# Designing a minibinder against a mycobacterial acyl carrier protein

The target is an acyl carrier protein from Mycobacteriaceae, or possibly one domain of it. Its site is helical and largely hydrophobic, with some charged and polar side chains.

Target sequence: MDVRENVRRAIDVMTAWSSDSGPEFTWSRLVENVVDEPDGDIMLLMGFVNLAGELGIRLERATGQDVRSHLQDIARKYV

Starting 88-residue minibinder: MTREQVIEILKLFFTDDEIEILENGDLSEAFSVIWNKAEEKADELREEYGDELTEEVYQAYFNLLGFAMMLLYYLLKKAIEDEDNDNS

This is the structural model for those sequences.
């Protein structure tokens, strides 16, 4: 599975989501990325997982607290 | 995934009224529901971390939430479509 391709696909959809182009454009990018490959939905999911990991790294930089510690804090909220 | 399975996941984030809109509303209505929810969750994160949360991290979290919720919405619409095809 090509991680860079999965991330590129997820970014394509996220970029459409965040743009002023409207819901029809965002939907078309989502549908295209899902249907153009047999595993397009899994590719987007894996892209999401990698982007969430990148968010975790950025949160480490912002807070000085590592990702594991953040996850422990989050886990305590949902006990 | 079945419609019921997707709805069970959606209930982690959305109220029953919001899920009704996702199931039965048009694209614009569904995206407004998703957008507002992603914003609500990102604002909750902003409140928790305060100044430690840069604008970049806030926007990344908002966009990841919106993306995940859009994937769930796609799966919901796909499940509904599959049910309609199976019942025809």
């Amino acid at each position: 599975m090509d991680v860079r391709e999965n991330v590129r696909r997820a970014i394509d959809v996220m970029t459409a989501w965040s743009s002023d182009s409207g819901p029809e454009f965002t939907w078309s990018r989502l549908v295209e990325n899902v249907v153009d490959e047999p595993d397009g939905d899994i590719m987007l999911l894996m892209g999401f997982v990698n982007l969430a990991g990148e968010l975790g790294i950025r949160l480490e930089r912002a807070t000085g607290q590592d990702v594991r510690s953040h996850l422990q804090d989050i886990a305590r909220k949902y006990v | 995934m079945t419609r019921e399975q997707v709805i069970e996941i959606l209930k982690l984030f959305f109220t029953d009224d919001e899920i009704e809109i996702l199931e039965n509303g048009d694209l614009s209505e569904a995206f407004s529901v998703i957008w507002n929810k992603a914003e609500e969750k990102a604002d909750e994160l902003r409140e928790e971390y305060g100044d430690e949360l840069t604008e970049e991290v806030y926007q990344a979290y908002f966009n990841l939430l919106g993306f995940a919720m859009m994937l769930l919405y796609y799966l919901l619409k796909k499940a509904i479509e599959d049910e309609d095809n199976d019942n025809s």

All structures and binding outcomes here are computational estimates, and none has been measured.

The binder uses its third and fourth helices to cover target residues including Trp17, Trp27, Phe48 and Leu55. Each step makes paired replacements in the incumbent, the best design so far, and they carry forward only if predicted binding improves.

## Step 1: Y49H + E52D

Y49H + E52D leaves predicted affinity about the same. Binder Tyr49 lies against target Thr63 and His70, hydrogen-bonding to the latter, whereas His49 only grazes target Asp73. Shortening loop residue Glu52 removes its faint contacts. The contacts do not explain why these losses are tolerated.

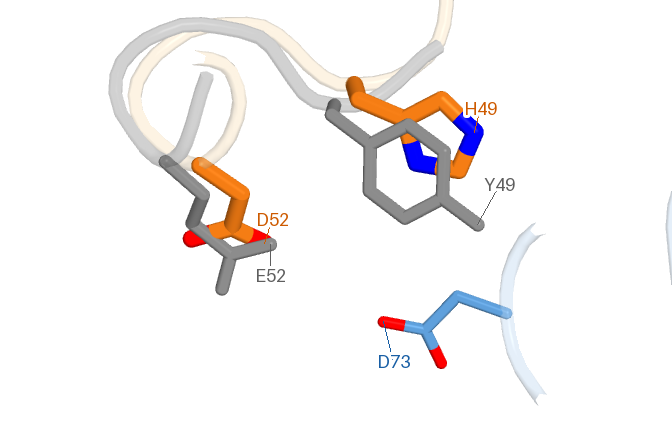
Y49H + E52D near target Asp73, with the old binder laid onto the new pose, old side chains gray, new ones orange and target residues blue. Only one of the repeated predictions is pictured each time, with dashes for its possible hydrogen bonds; some don't hold up in repeat predictions, and the text doesn't count them.

## Step 2: I34Y + E52Y

I34Y + E52Y is expected to hurt. Binder Ile34 rests on target Trp17, and Glu52 skims target Ala62 and Thr63. The variant cannot be placed reliably, so crowding by either tyrosine is only a possibility.

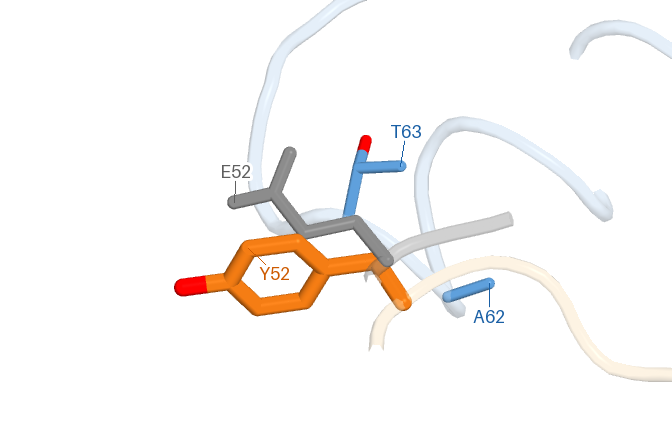
E52Y beside target Ala62 and Thr63.

## Step 3: E56M + M70K

Predicted affinity is lower with E56M + M70K, and no dependable complex emerges. Methionine cannot keep binder Glu56's salt bridge to target Arg58, while lysine brings charge where Met70 meets target Trp17 and Leu30. Either could be costly.

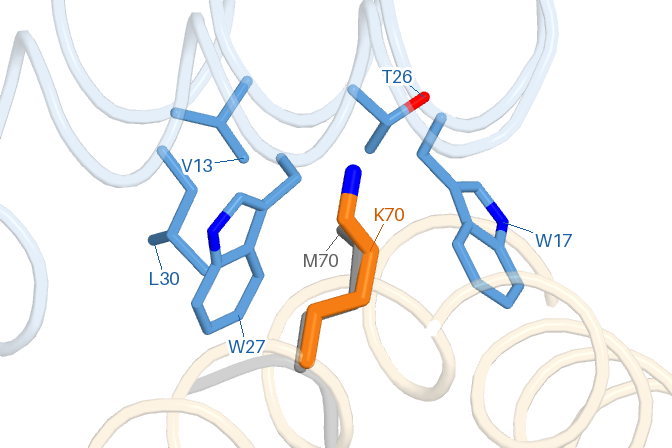
M70K overlaid on the earlier pose, near target Trp17, Trp27 and Leu30.

## Step 4: V57Y + Y61F

V57Y + Y61F is expected to give a much stronger binder and becomes the incumbent. In helix 4, Val57 touched target Arg58 and Leu59. Tyr57 lies against Leu55 and Arg58 and hydrogen-bonds to the Leu55 backbone, while Phe61 touches Leu55 less than Tyr61 did. Binder Tyr49 and Leu53 also gain contact with Leu59. A ring anchored by its hydroxyl plausibly suits this patch, although neither replacement is tested alone.

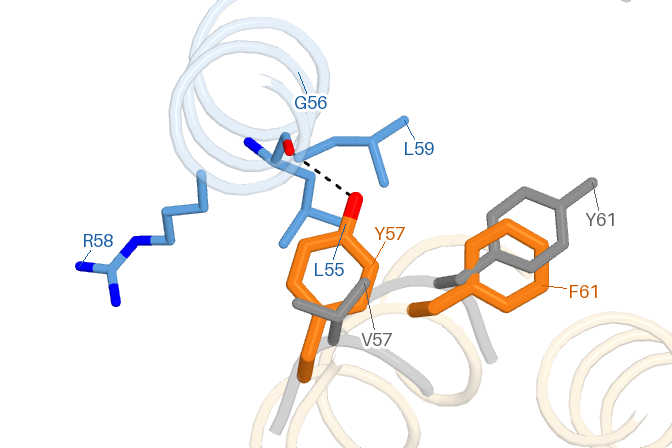
V57Y + Y61F with target Leu55, Gly56, Arg58 and Leu59.

## Step 5: L53W + N63G

With L53W + N63G, predicted affinity is much lower and the binding mode is uncertain. Tryptophan may be too large where loop residue Leu53 meets target Leu59. Glycine removes the Asn63 side chain that touches target Trp17, and may also loosen helix 4.

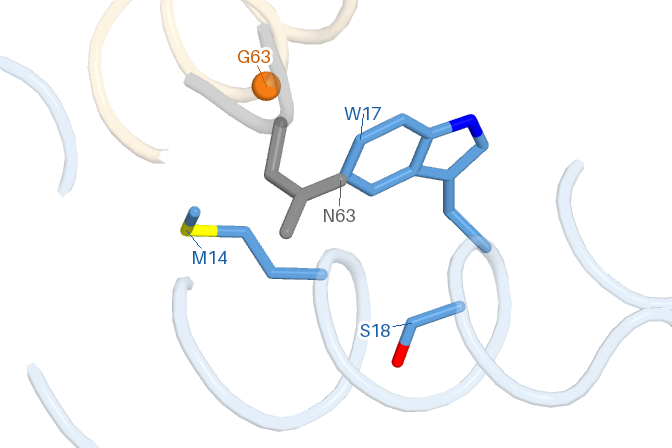
N63G near target Met14, Trp17 and Ser18.

## Step 6: L27V + M70E

L27V + M70E is expected to hurt badly and yields no trustworthy arrangement. Valine has less reach than binder Leu27, which spans target Pro23, Glu24 and Trp27. Both charges have now appeared at binder position 70 in losing pairs, suggesting a preference for nonpolar side chains near target Trp17.

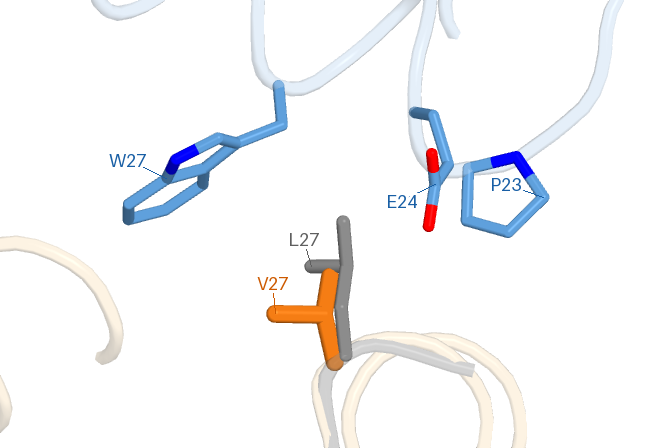
L27V overlaid on the earlier pose, beside target Pro23, Glu24 and Trp27.

## Step 7: Y57V + F67V

A weaker binder is expected from Y57V + F67V. Val57 loses the hydrogen bond to target Leu55 and most of its packing. In helix 4, Val67 keeps target Val13, Met14 and Phe48 and adds Trp17, but gives up Ala10 and Leu44. The smaller side chains probably leave space unfilled.

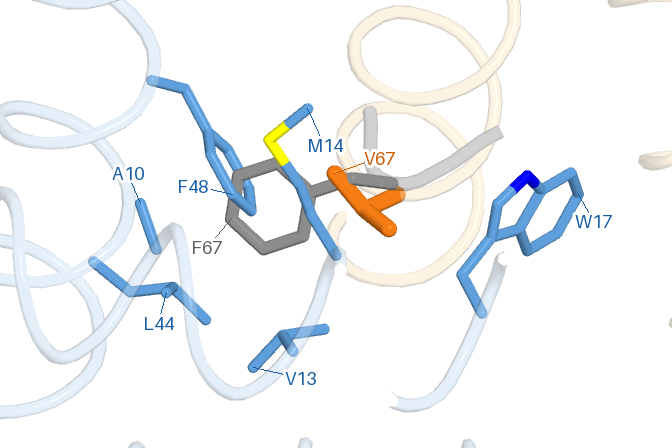
F67V among target Ala10, Val13, Met14, Trp17, Leu44 and Phe48.

## Step 8: Y49W + L71R

Y49W + L71R lowers predicted affinity sharply, leaving the pose unresolved. Binder Leu71 contacts target Leu44, a nonpolar neighbor that cannot compensate for burying arginine's charge. Tryptophan might also crowd target Leu59, Thr63 and His70.

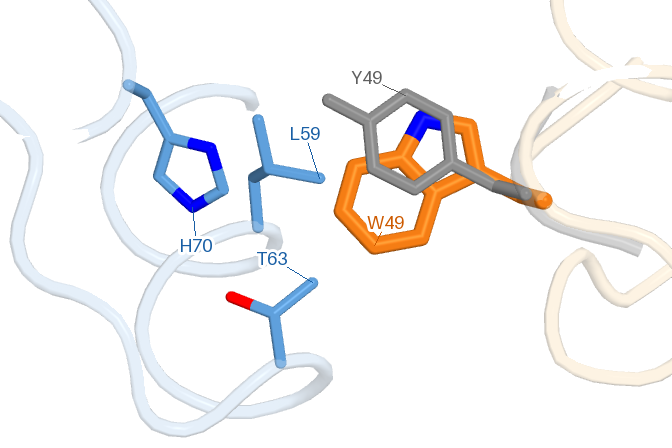
Y49W overlaid on the earlier pose, with target Leu59, Thr63 and His70.

## Step 9: W35H + A60L

W35H + A60L is expected to weaken binding. Binder His35 still meets target Trp17, and Leu60 settles against target Leu55 and Arg58, where alanine offered little. Losing the broad tryptophan surface may outweigh this gain, but the contacts give no clear answer.

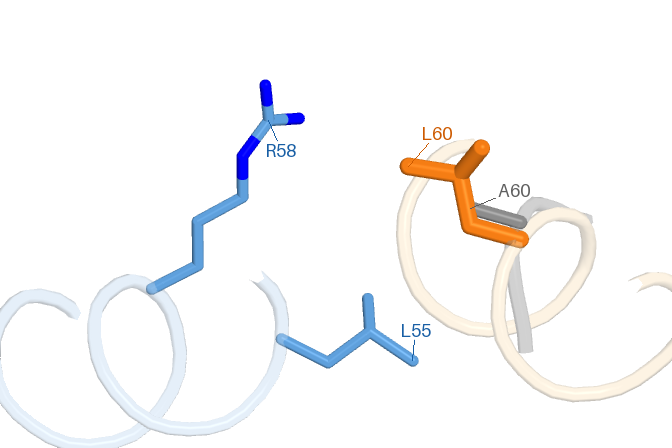
A60L beside target Leu55 and Arg58.

## Step 10: Y57I + G66Y

Predicted affinity is far lower for Y57I + G66Y, which finds no convincing placement. Isoleucine lacks the hydroxyl that binder Tyr57 offers the target backbone. Binder Gly66 lies just within reach of target Trp17, so a ring there may not fit.

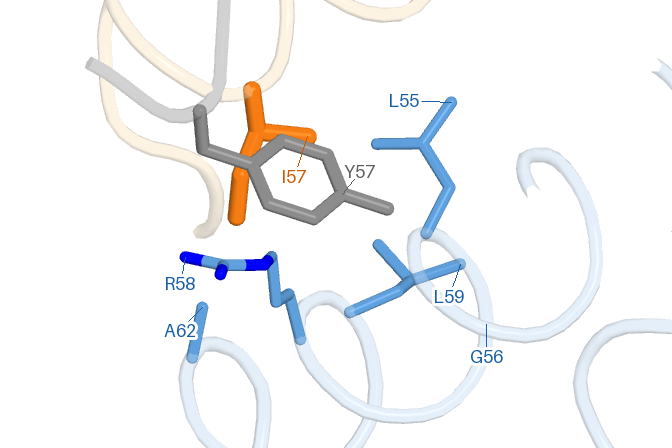
Y57I near target Leu55, Arg58 and Leu59.

## Step 11: A38W + G66V

A38W + G66V is expected to make a much weaker binder. Both larger side chains now press against target Trp17, but binder Phe31 loses that contact, and Leu27 leaves target Pro23 and Glu24. Added bulk seems to displace existing packing.

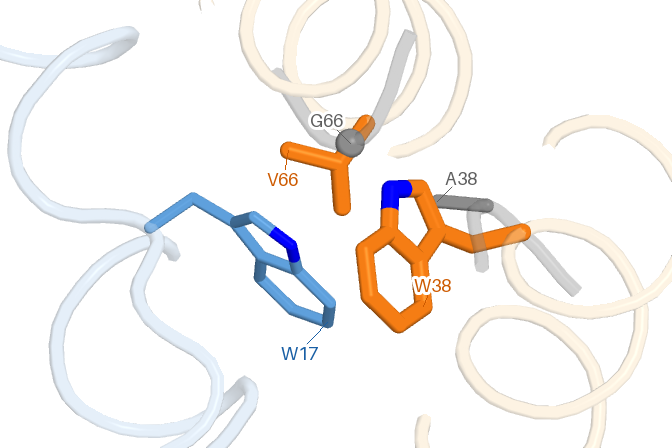
A38W + G66V around target Trp17.

## Step 12: Y57W + F62K

Y57W + F62K is expected to hurt greatly. Trp57 preserves the hydrogen bond to target Leu55 and reaches Leu59, though binder Leu64 loses Leu55. Lys62 only brushes target Trp17, where Phe62 sat closely. The lost aromatic packing is a plausible cause, but is not isolated.

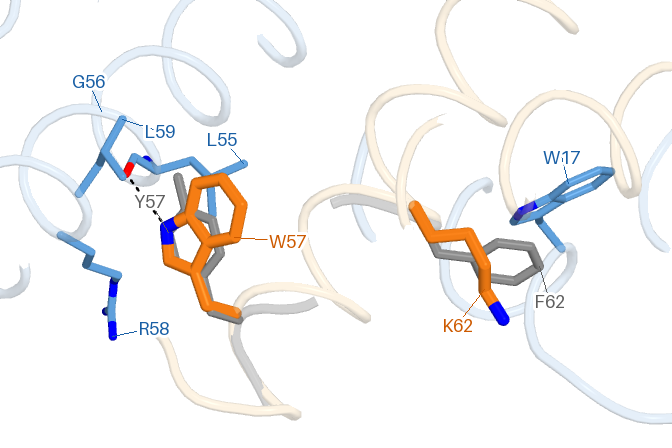
Y57W + F62K with target Trp17, Leu55, Arg58 and Leu59.

## Step 13: E48T + L53V

After E48T + L53V, predicted affinity is essentially unchanged, so the incumbent stays. Binder Glu48's salt bridge to target Lys77 disappears, and Val53 scarcely reaches target Leu59. New contacts, from binder Tyr57 to Leu59 and Glu52 to target Thr63, may compensate.

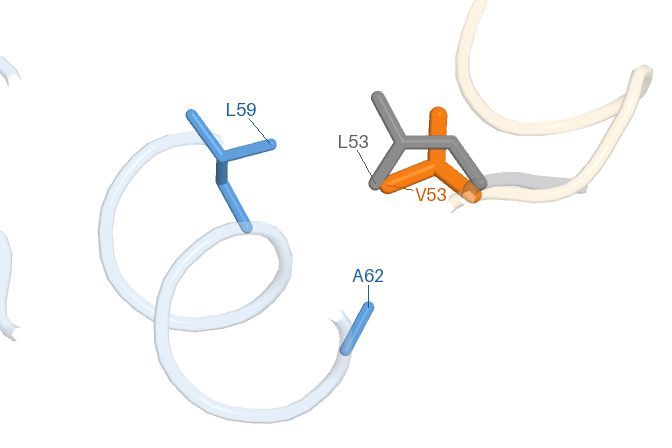
L53V beside target Leu59 and Ala62.

## Step 14: F31Y + G66V

F31Y + G66V has much lower predicted affinity. Tyr31 retains the contacts of Phe31. Val66 again meets target Trp17, while binder Ile34, Phe62 and Asn63 all lose it. Together with steps 10 and 11, this suggests that Gly66 leaves necessary room for the target's ring.

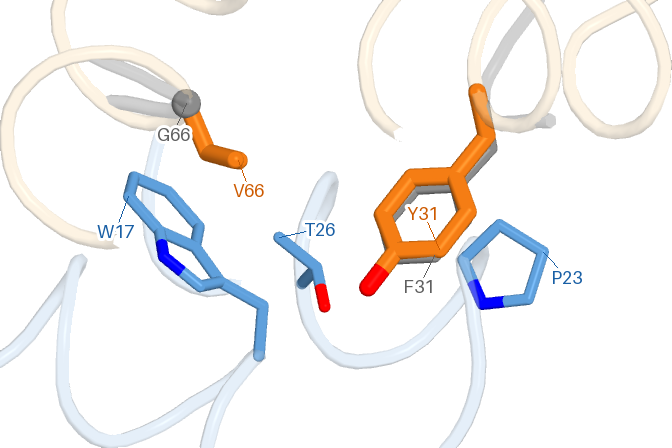
F31Y + G66V with target Trp17, Pro23 and Thr26.

## Step 15: E48R + M70F

A far weaker binder is expected from E48R + M70F. Arg48 forms a salt bridge with target Asp73 in place of Glu48's bridge to Lys77. Phe70 touches target Trp17, Thr26, Trp27 and Leu30, reaching more widely than methionine. These apparently favorable contacts do not explain the result.

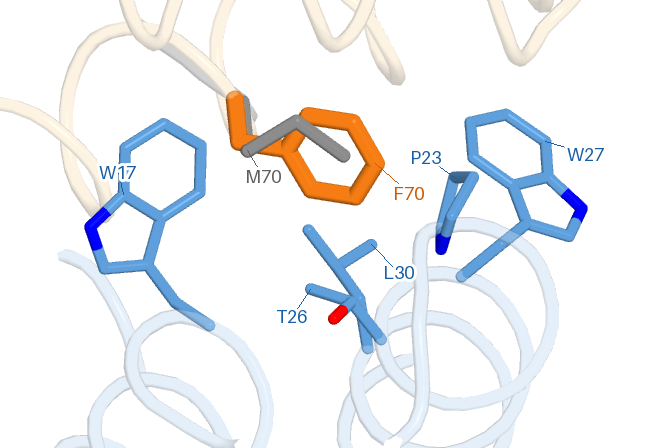
M70F among target Trp17, Thr26, Trp27 and Leu30.

## Step 16: Y49F + E52A

Y49F + E52A is expected to help, and both replacements join the incumbent. In helix 3, Phe49 keeps tyrosine's packing against target Leu59, Thr63 and His70. The starting hydrogen bond to His70 was already absent. Loop residue Ala52 just grazes target Ala62. Shedding polar groups that lack partners may reduce the cost of displacing water, though either replacement could be responsible.

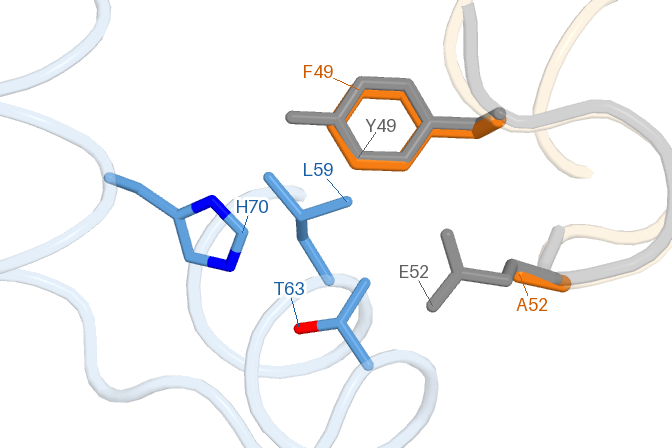
Y49F + E52A beside target Leu59, Thr63 and His70.

## Step 17: N63A + L75M

Predicted affinity falls steeply with N63A + L75M. Ala63 gives up asparagine's contact with target Trp17 and only skims Met14. Binder Met75 adds a marginal contact with target Asp41. As step 5 also hints, Asn63 may help seat Trp17.

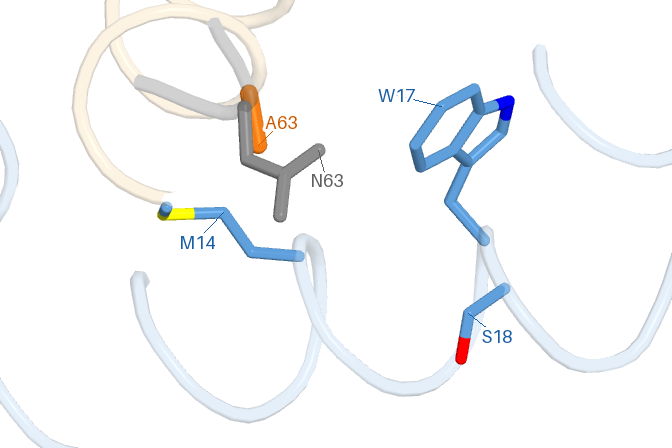
N63A near target Met14, Trp17 and Ser18.

## Step 18: F31L + Y57L

F31L + Y57L is expected to weaken binding greatly. Leu31 trades target Trp17 and Thr26 for Glu24 and Trp27. Leu57 keeps only target Arg58 and loses the backbone hydrogen bond. Hydrophobicity alone appears unable to substitute for at least one of these rings.

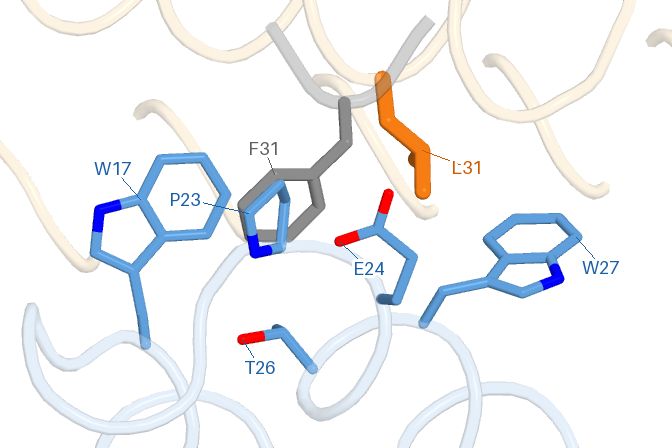
F31L among target Trp17, Pro23, Glu24, Thr26 and Trp27.

## Step 19: N63D + Y74M

For N63D + Y74M, predicted affinity is much lower, and the complex cannot be modelled with confidence. Asp63 would put a charge beside target Trp17. Flexible methionine may also fail to cover target Trp27, Leu30, Val31 and Val34 as binder Tyr74 does.

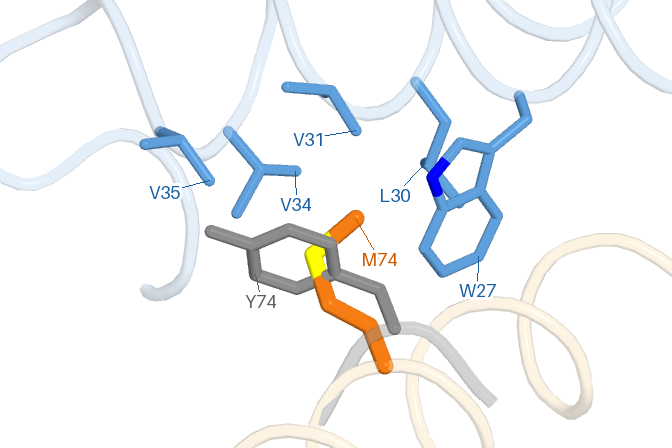
Y74M beside target Trp27, Leu30, Val31 and Val34.

## The final design

The best design comes from step 16 and carries Y49F + E52A + V57Y + Y61F. Its interface is modelled with confidence, and its predicted affinity is much higher than that of the starting design.

Final sequence: MTREQVIEILKLFFTDDEIEILENGDLSEAFSVIWNKAEEKADELREEFGDALTEEYYQAFFNLLGFAMMLLYYLLKKAIEDEDNDNS

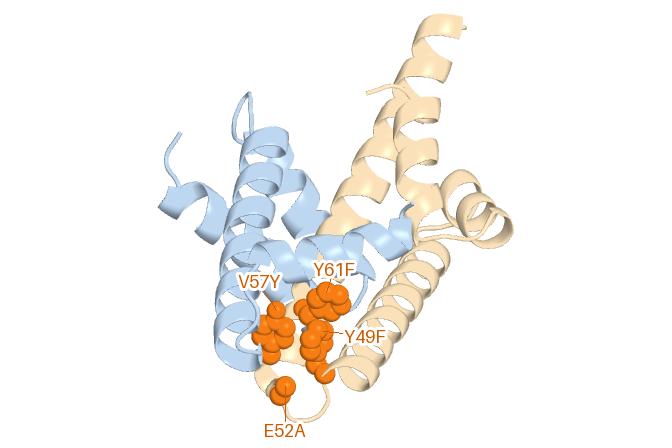
The final complex, with the target pale blue, the binder pale orange and the side chains of Y49F + E52A + V57Y + Y61F as orange spheres.

## What this target wants from a binder

The predictions favor a closely fitted, mostly hydrophobic face. Because replacements come in pairs, preferences at single positions remain inferences.

Around target Trp17, they favor keeping binder Phe31, Trp35 and Phe62 aromatic, alongside Ile34, neutral Asn63 and flexible Met70, with Gly66 leaving room. Binder Leu64, Phe67 and Leu71 supply nonpolar bulk to the target patch around Met14, Leu44 and Phe48, while binder Leu27, Tyr73 and Tyr74 cover target Trp27.

The predicted gains lie near target Leu55 and Leu59. Here the favored binder combines a hydrogen-bonding Tyr57 with Phe61, and a nonpolar Phe49 with small Ala52. The salt bridge from binder Glu48 appears dispensable.

The predictions argue against charge at binder positions 62, 63, 70 and 71, enlarging Gly66, and trading the rings at 31, 57, 67 and 74 for aliphatic side chains. Extra contacts alone do not ensure higher predicted affinity, especially when they displace existing packing around Trp17.